Interviewer: How does the starting minibinder sit on its target, a polysaccharide deacetylase family protein from Paracoccaceae?

Target sequence, possibly one domain: MSQVHRVQTVSECYSLSFDDGPDPNLTPRLLDHLRQFQARATFFVIGEKAIRHPDLIKCIVEQGHEIGNHSYSHPYMLKLSDGELLRQIDRTQYAVFDACGRWPTLFRAPHGRMKKHQRTMLEFNRQIKCCYWSLDPKDWRDQDAAIIASRIVGEVRRGDIVLTHDVLETSVNGVQDALQAIEASDLQSIPISELMQLGEVITEPEEGRSDFEPLSSISAGTSF

Starting binder: MPYVIYKSTEEGQQAYLRFRELWLKYMAENGISPDDEGVIEIREAFLDKFYDKAYATGNALQVE

A model of the two together, with the target as the first chain:
């Protein structure tokens, strides 16, 4: 019933997820990378972009990925009335349905922020679960593919939901590098809804997780 | 916090499917292809009117 941060599971599965797409240039490249490593993921799409790229929405679903709802115009949820919130949700639901015949069951809030009563409305009035994350490599802040890859590889565990953005070239390249680095392991990326079937859904964030120092901070060099 | 009355998921989906049917008819009657320049903007303008009736904050705040 509550929000989704991660899944407690013994299965060697996690979920890559991508916000703010689809992007007509970067999303197809990402799809090729995911296919190369037999990885499946969840894409939280913006409705305005979905109506302009319906073939890309269809392609995402046909390749075995999940579509989630990321609002229609990416507003701050905290500024919306209840009606404006539901309008944002429903417009994207309809855009995705028109493109691929699927009704998303997961929502991720723009900027990761929404009120508790707003989450309650989505769950009870729309049967949509609010999805967060358990691993945030800070790809929007620290746009460097190698750093993003090292943060994913160094931290990802079974049951994790990884937050990235397929509108950033460094994220697309970083995810490819991470998948290459973990290919020999048993850890497999699957859609979030499938991950949720593998164990207990954890509804609280883990303290201190993903508190990476910003790239803009100059760290003292250290000998290893 | 005031309660707002909105269409259920099922009612909203059925209303949207009715809008979609009318929009497809409008395109056919006017010789419009979905790929024509500006059609998305026209469709979204019609959808805005549909949403104004279904999700208007005024409807949510209307009292007897």

Designer: Structures and outcomes here are all computed, with nothing measured in a lab. The binder's first helix lies against target Tyr94, Asp98 and Trp103. Its second presents acidic side chains to target Arg52, Arg87 and Arg91, while its N-terminal loop reaches target Leu86 and Arg126.

Interviewer: The first trial changes the binder with p.Lys7Phe, p.Asp48Asn and p.Tyr51Arg. Lys7's backbone hydrogen-bonds to target Arg126, Asp48 pairs with target Arg87 and Arg91, and Tyr51 rests against target Arg87 and Tyr94. Will the variant bind worse?

Designer: Yes, far worse in the prediction. It cannot be placed reliably, so its contacts are unknown. Removing an acid and adding a positive charge beside arginines may be responsible, but no substitution is isolated.

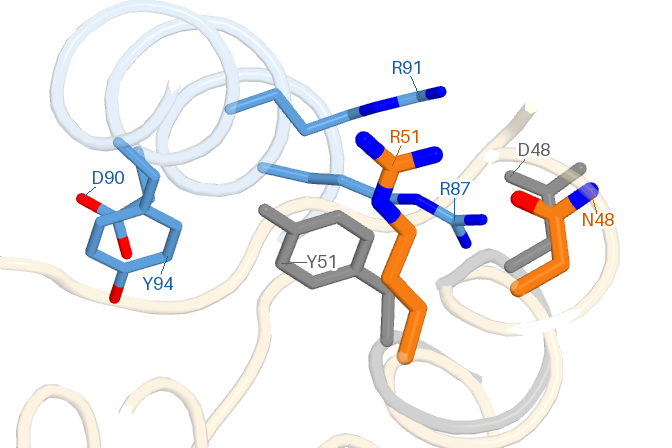
Substitutions p.Tyr51Arg and p.Asp48Asn are overlaid on the earlier pose, with old side chains gray, new ones orange, and target Arg87, Asp90, Arg91 and Tyr94 blue. Each close-up shows one of several predicted models, with close polar atoms joined by dashes; a bond that most other predictions lack is treated as absent in the text.

Interviewer: Binder Ile5, in the loop, has no steady contact. Should I worry about p.Ile5Thr?

Designer: No, predicted binding improves greatly, and this becomes the parent sequence. Thr5 touches and hydrogen-bonds to target Asn125. The pose shifts: binder Tyr6 leaves target Asp82 and Gly83, while binder Tyr3 gains target Leu86 and Met121. A small hydroxyl side chain probably helps anchor the loop.

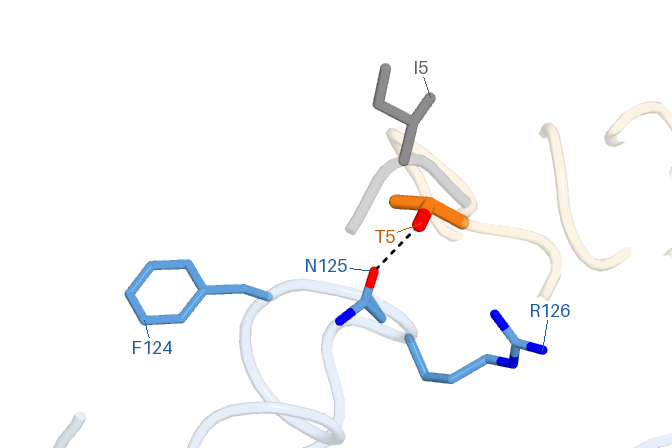
Substitution p.Ile5Thr near target Phe124, Asn125 and Arg126, with the old binder overlaid on the new pose.

Interviewer: Take p.Thr5Gln, p.Thr9Ser and p.Phe50Glu. Thr5 holds that bond, Thr9 leans on target Trp103, and Phe50 grazes target Tyr94. Does binding match, exceed or fall short of the parent sequence's?

Designer: It is predicted to fall short. Gln5 loses the hydrogen bond and Ser9 the tryptophan contact. Either loss could matter, as could the new acid.

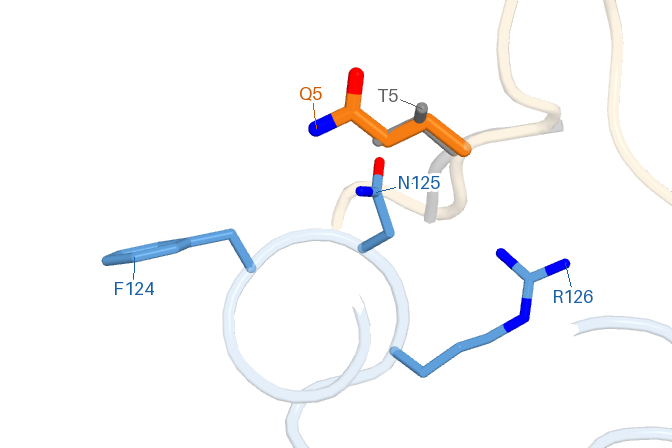
Substitution p.Thr5Gln beside target Phe124, Asn125 and Arg126.

Interviewer: Next are p.Thr9Ile, p.Tyr51Leu and p.Gln62Asp. Thr9 touches target Trp103, Tyr51 now contacts target Arg87 and hydrogen-bonds to target Asp90 and Arg126, and Gln62 has no steady partner. Is binding worse?

Designer: No, it is computed to be far better, and all three join the parent sequence. Ile9 keeps the tryptophan contact, Leu51 lies against target Arg87 and Arg91, and Asp62 stays free. Binder Asp48 gains a salt bridge to target Arg87. Nonpolar side chains may suit the tryptophan ring and arginine stems, though the credit cannot be divided.

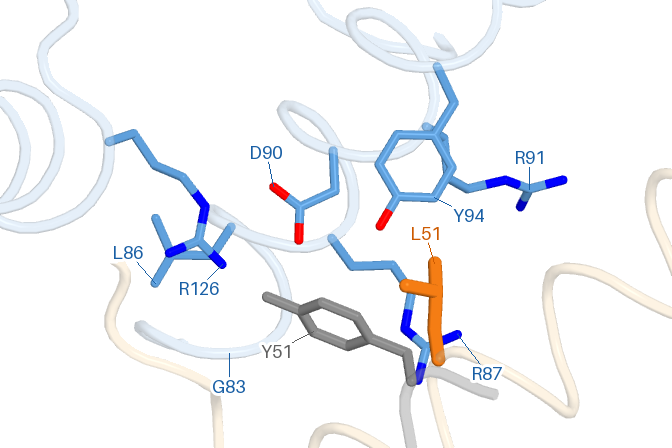
Substitution p.Tyr51Leu among target Arg87, Asp90, Arg91, Tyr94 and Arg126.

Interviewer: Binder Pro2 only brushes target Gly83. Might p.Pro2Ser wreck binding?

Designer: No, it seems to leave predicted binding alone. Serine makes the same glancing contact, which probably contributes little. Ties like this are not carried forward.

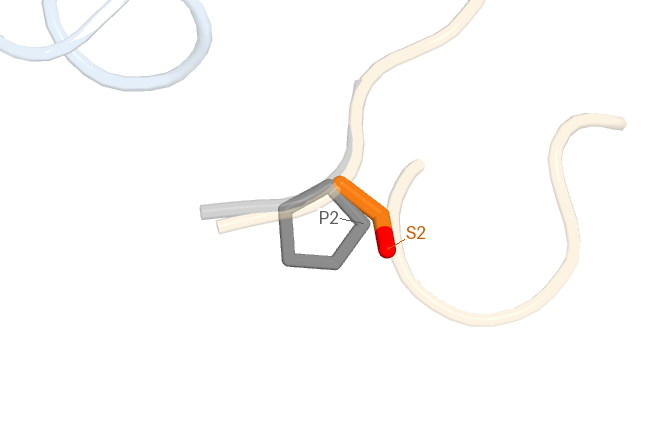
Substitution p.Pro2Ser, with no target residue close enough to draw.

Interviewer: Binder Val4 bonds through its backbone to target Arg126. Does p.Val4Ile retain, raise or lower binding?

Designer: It retains it, as modelled. The bond persists, presumably because it needs no particular side chain.

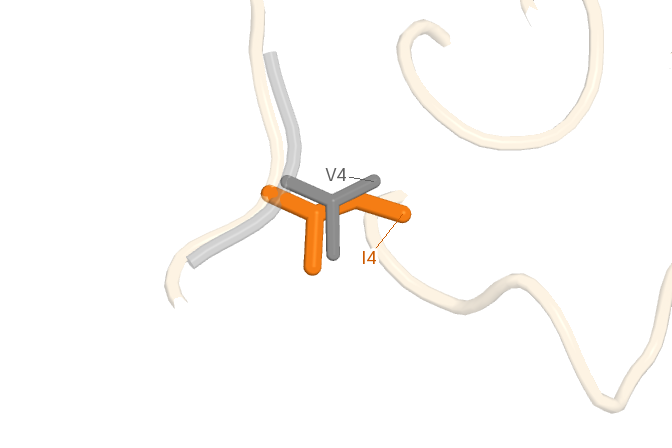
Substitution p.Val4Ile, with no target residue within drawing range.

Interviewer: Consider p.Pro2Lys, p.Ile40Leu and p.Glu44Asn. Pro2 skims target Gly83, Ile40 meets target Ile51 and Arg52, and Glu44 engages target Ile51, Tyr72 and Arg91. Will this bind worse?

Designer: No, about equally in the prediction. Lys2 and Leu40 keep the old contacts. Asn44 keeps only the hydrogen bond to target Tyr72, suggesting that its lost salt bridge to target Arg91 is dispensable here.

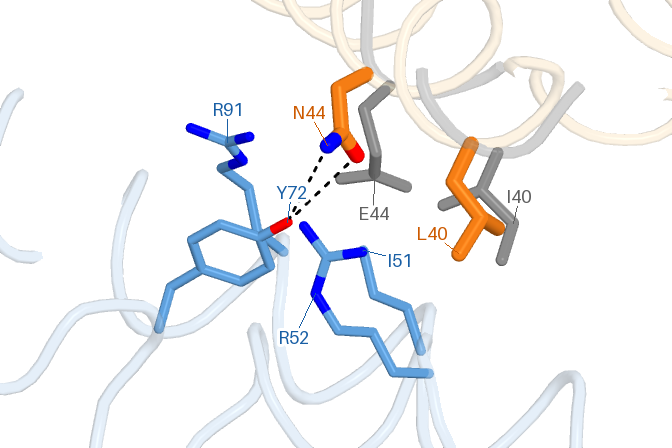
Substitutions p.Glu44Asn and p.Ile40Leu with target Ile51, Arg52, Tyr72 and Arg91.

Interviewer: Binder Ala15, in the first helix, hardly reaches target Tyr94. Is p.Ala15Ile cause for concern?

Designer: Yes, binding is predicted to worsen. Ile15 still only grazes that ring, while binder Phe19 loses it and binder Tyr16 loses target Trp103. The bulk may displace its neighbours, despite new contacts at binder Tyr6.

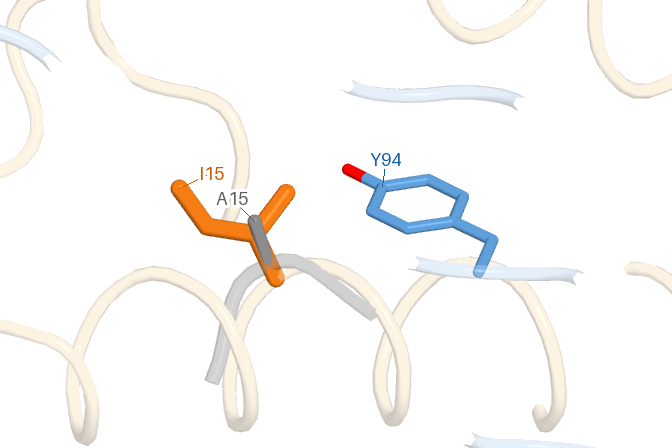
Substitution p.Ala15Ile beside target Tyr94.

Interviewer: Now p.Met1Gln, p.Ile9Gln and p.Val39Ala. Met1 touches target Gly83 and Glu84, Ile9 contacts target Trp103 and Gln127, and Val39 has no lasting contact. Do they match, beat or trail the parent sequence?

Designer: They match its computed binding. Gln1 touches target Ser81 and Gly83, Ala39 stays free, and Gln9 keeps both contacts. Position 9 apparently need not be strictly nonpolar.

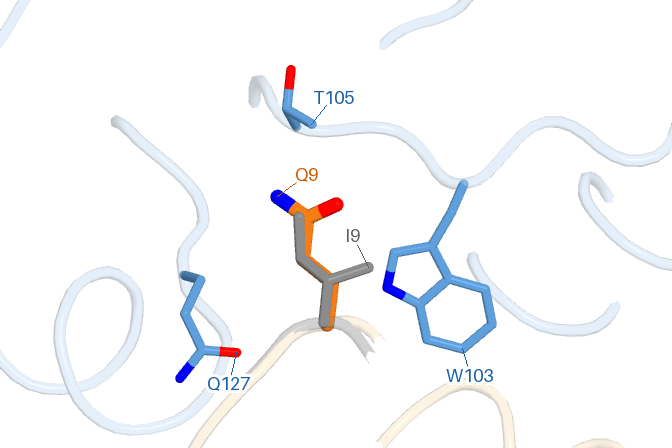
Substitution p.Ile9Gln with target Trp103, Thr105 and Gln127.

Interviewer: Binder Glu41 forms a salt bridge with target Arg52. Is p.Glu41Lys going to bind worse?

Designer: No, about equally, by prediction. The bridge disappears, as does binder Ile40's contact with that arginine, so this patch probably contributes little.

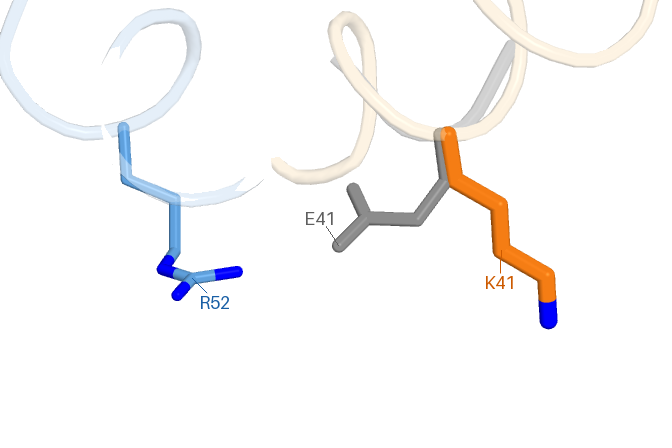
Substitution p.Glu41Lys near target Arg52.

Interviewer: What about p.Lys7Met, p.Asp48Lys and p.Leu51His? Lys7 brushes target Gln127, while Asp48 and Leu51 both engage target Arg87 and Arg91. Should I be worried?

Designer: Yes, modelled binding weakens. Lys48 loses both salt bridges, and His51 sits against target Asp90, Arg91 and Tyr94. Met7 contacts target Asn125 and Arg126, but binder Thr5 loses its hydrogen bond. The charge reversal is a plausible cause, though it is not isolated.

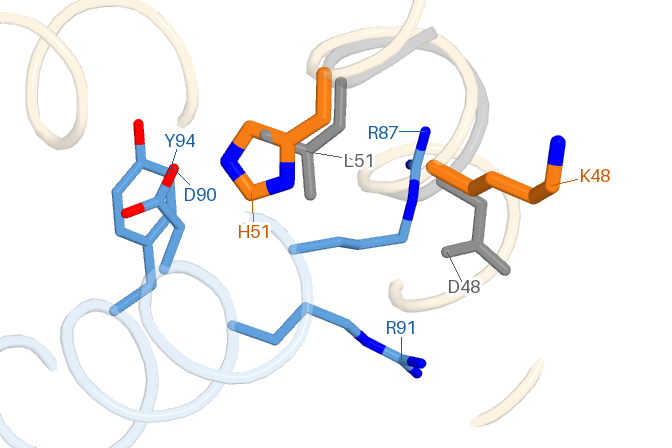
Substitutions p.Leu51His and p.Asp48Lys with target Arg87, Asp90, Arg91 and Tyr94.

Interviewer: Take p.Tyr6Phe, p.Arg20Asp and p.Leu51Glu. Tyr6 runs along target Asn125 to Gln127, Arg20 grazes target Asp98, and Leu51 rests on the two arginines. Is binding retained, improved or reduced?

Designer: It is predicted to fall far short. Phe6 keeps the old contacts. Asp20 lies near target Asp98, and Glu51, despite pairing with target Arg87, lies near target Asp90. Repulsion between acids is the likely problem.

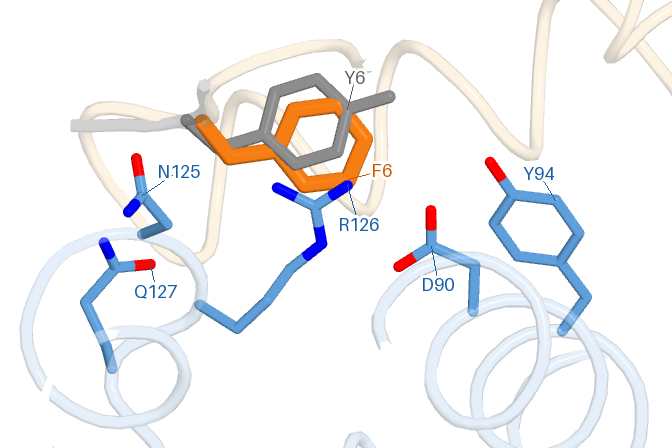
Substitution p.Tyr6Phe with target Asp90, Tyr94, Asn125, Arg126 and Gln127.

Interviewer: Next come p.Ser8Tyr, p.Gly12Ile and p.Gln13Trp. Ser8's backbone bonds to target Gln127, Gly12 skims target Tyr94 and Trp103, and Gln13 lies on target Phe97 and Trp103. Will binding suffer?

Designer: Yes, the predicted loss is large. Tyr8 and Ile12 find no steady partner, and Trp13 keeps only target Phe97. Together they may be too bulky for this close approach.

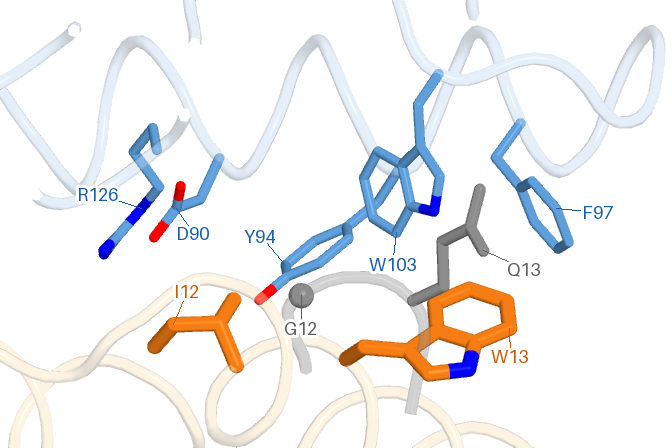
Substitutions p.Gln13Trp and p.Gly12Ile near target Tyr94, Phe97 and Trp103.

Interviewer: Binder Tyr16 nestles against target Tyr94, Phe97 and Trp103 and hydrogen-bonds to target Asp98. Could p.Tyr16Phe spoil things?

Designer: No, expected binding stays about the same. Phe16 loses the bond and the tryptophan contact, so the remaining ring packing appears sufficient.

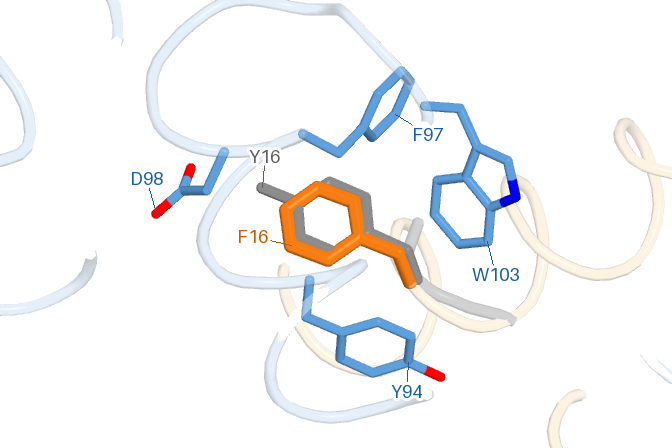
Substitution p.Tyr16Phe among target Tyr94, Phe97, Asp98 and Trp103.

Interviewer: Binder Phe50 just reaches target Tyr94. Does p.Phe50Tyr equal, exceed or fall short of the parent sequence?

Designer: It roughly equals it in predicted binding. The contact remains marginal, so the hydroxyl probably adds little.

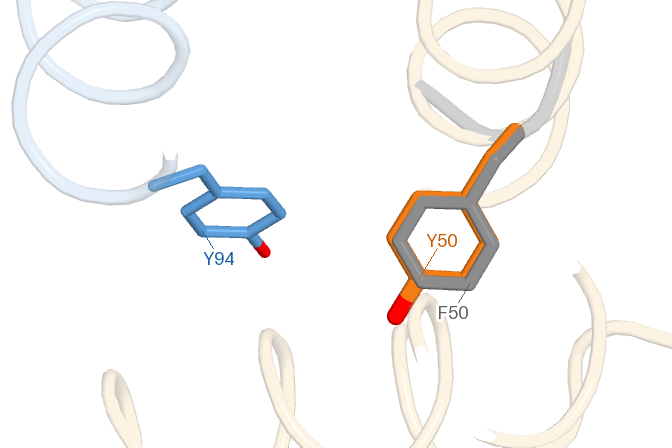
Substitution p.Phe50Tyr beside target Tyr94.

Interviewer: Consider p.Tyr6Arg, p.Gly12Pro and p.Leu47Glu. Tyr6 follows target Asn125 to Gln127, Gly12 brushes target Tyr94 and Trp103, and Leu47 presses on target Arg91 and Tyr94. Does this bind worse?

Designer: Yes, worse as computed. Arg6 loses its hold, and binder Tyr3 leaves target Asp82, Gly83 and Leu86. Pro12 meets target Trp103 and Arg126, and Glu47 adds a salt bridge to target Arg91, but these gains seemingly cannot offset the disturbed loop.

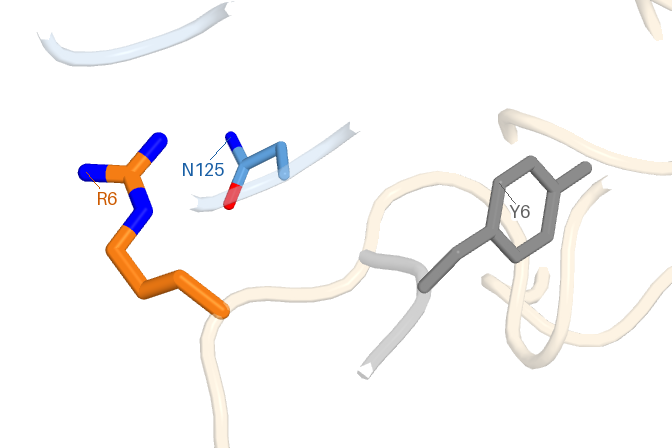
Substitution p.Tyr6Arg near target Asn125, with the old binder overlaid on the new pose.

Interviewer: Binder Phe19 rests against target Tyr94. Should p.Phe19Tyr worry me?

Designer: No, predicted binding is essentially unchanged. Tyr19 makes the same contact, so either ring seems to serve.

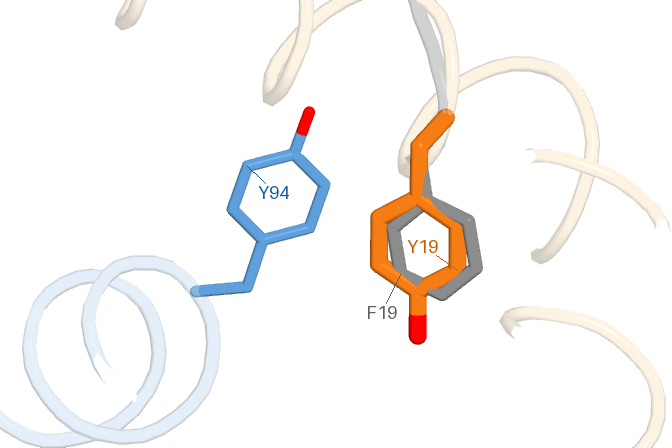
Substitution p.Phe19Tyr beside target Tyr94.

Interviewer: Which design comes out best?

Designer: The one carrying p.Ile5Thr, p.Thr9Ile, p.Tyr51Leu and p.Gln62Asp. Its interface is confidently modelled, and its predicted binding is far better than the starting design's.

Final sequence: MPYVTYKSIEEGQQAYLRFRELWLKYMAENGISPDDEGVIEIREAFLDKFLDKAYATGNALDVE

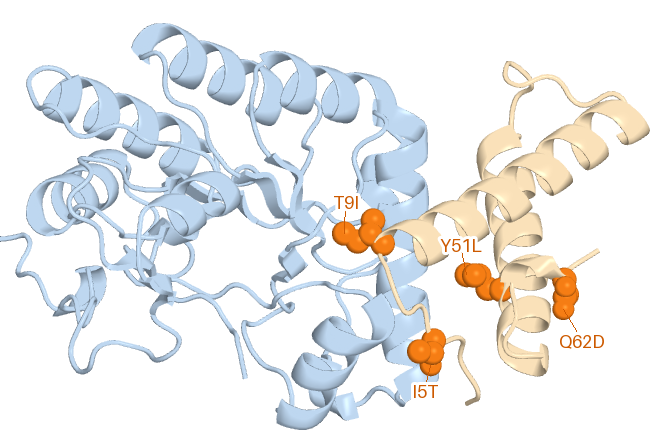
The whole final complex, with the target pale blue, the binder pale orange and side chains that differ from the start as orange spheres.

Interviewer: So what does this target want from a binder?

Designer: The predictions favor a loop held along target Asn125 to Gln127. Threonine at binder position 5 is the only gain isolated to one substitution, and binder Tyr3 and Tyr6 pack on either side of it.

On the first helix, they favor small residues at 12 and 15, a side chain at 9 that reaches target Trp103, and aromatic rings at 16 and 19 against target Tyr94. On the second, they favor leucines at 47 and 51 and an acid at 48, facing the target's Arg87 and Arg91 patch. Binder positions 2, 4 and 41 look tolerant.

They disfavor crowding the first helix, positive charge beside those two arginines, and acids near target Asp90 or Asp98. Much of this is inferred from substitutions made together.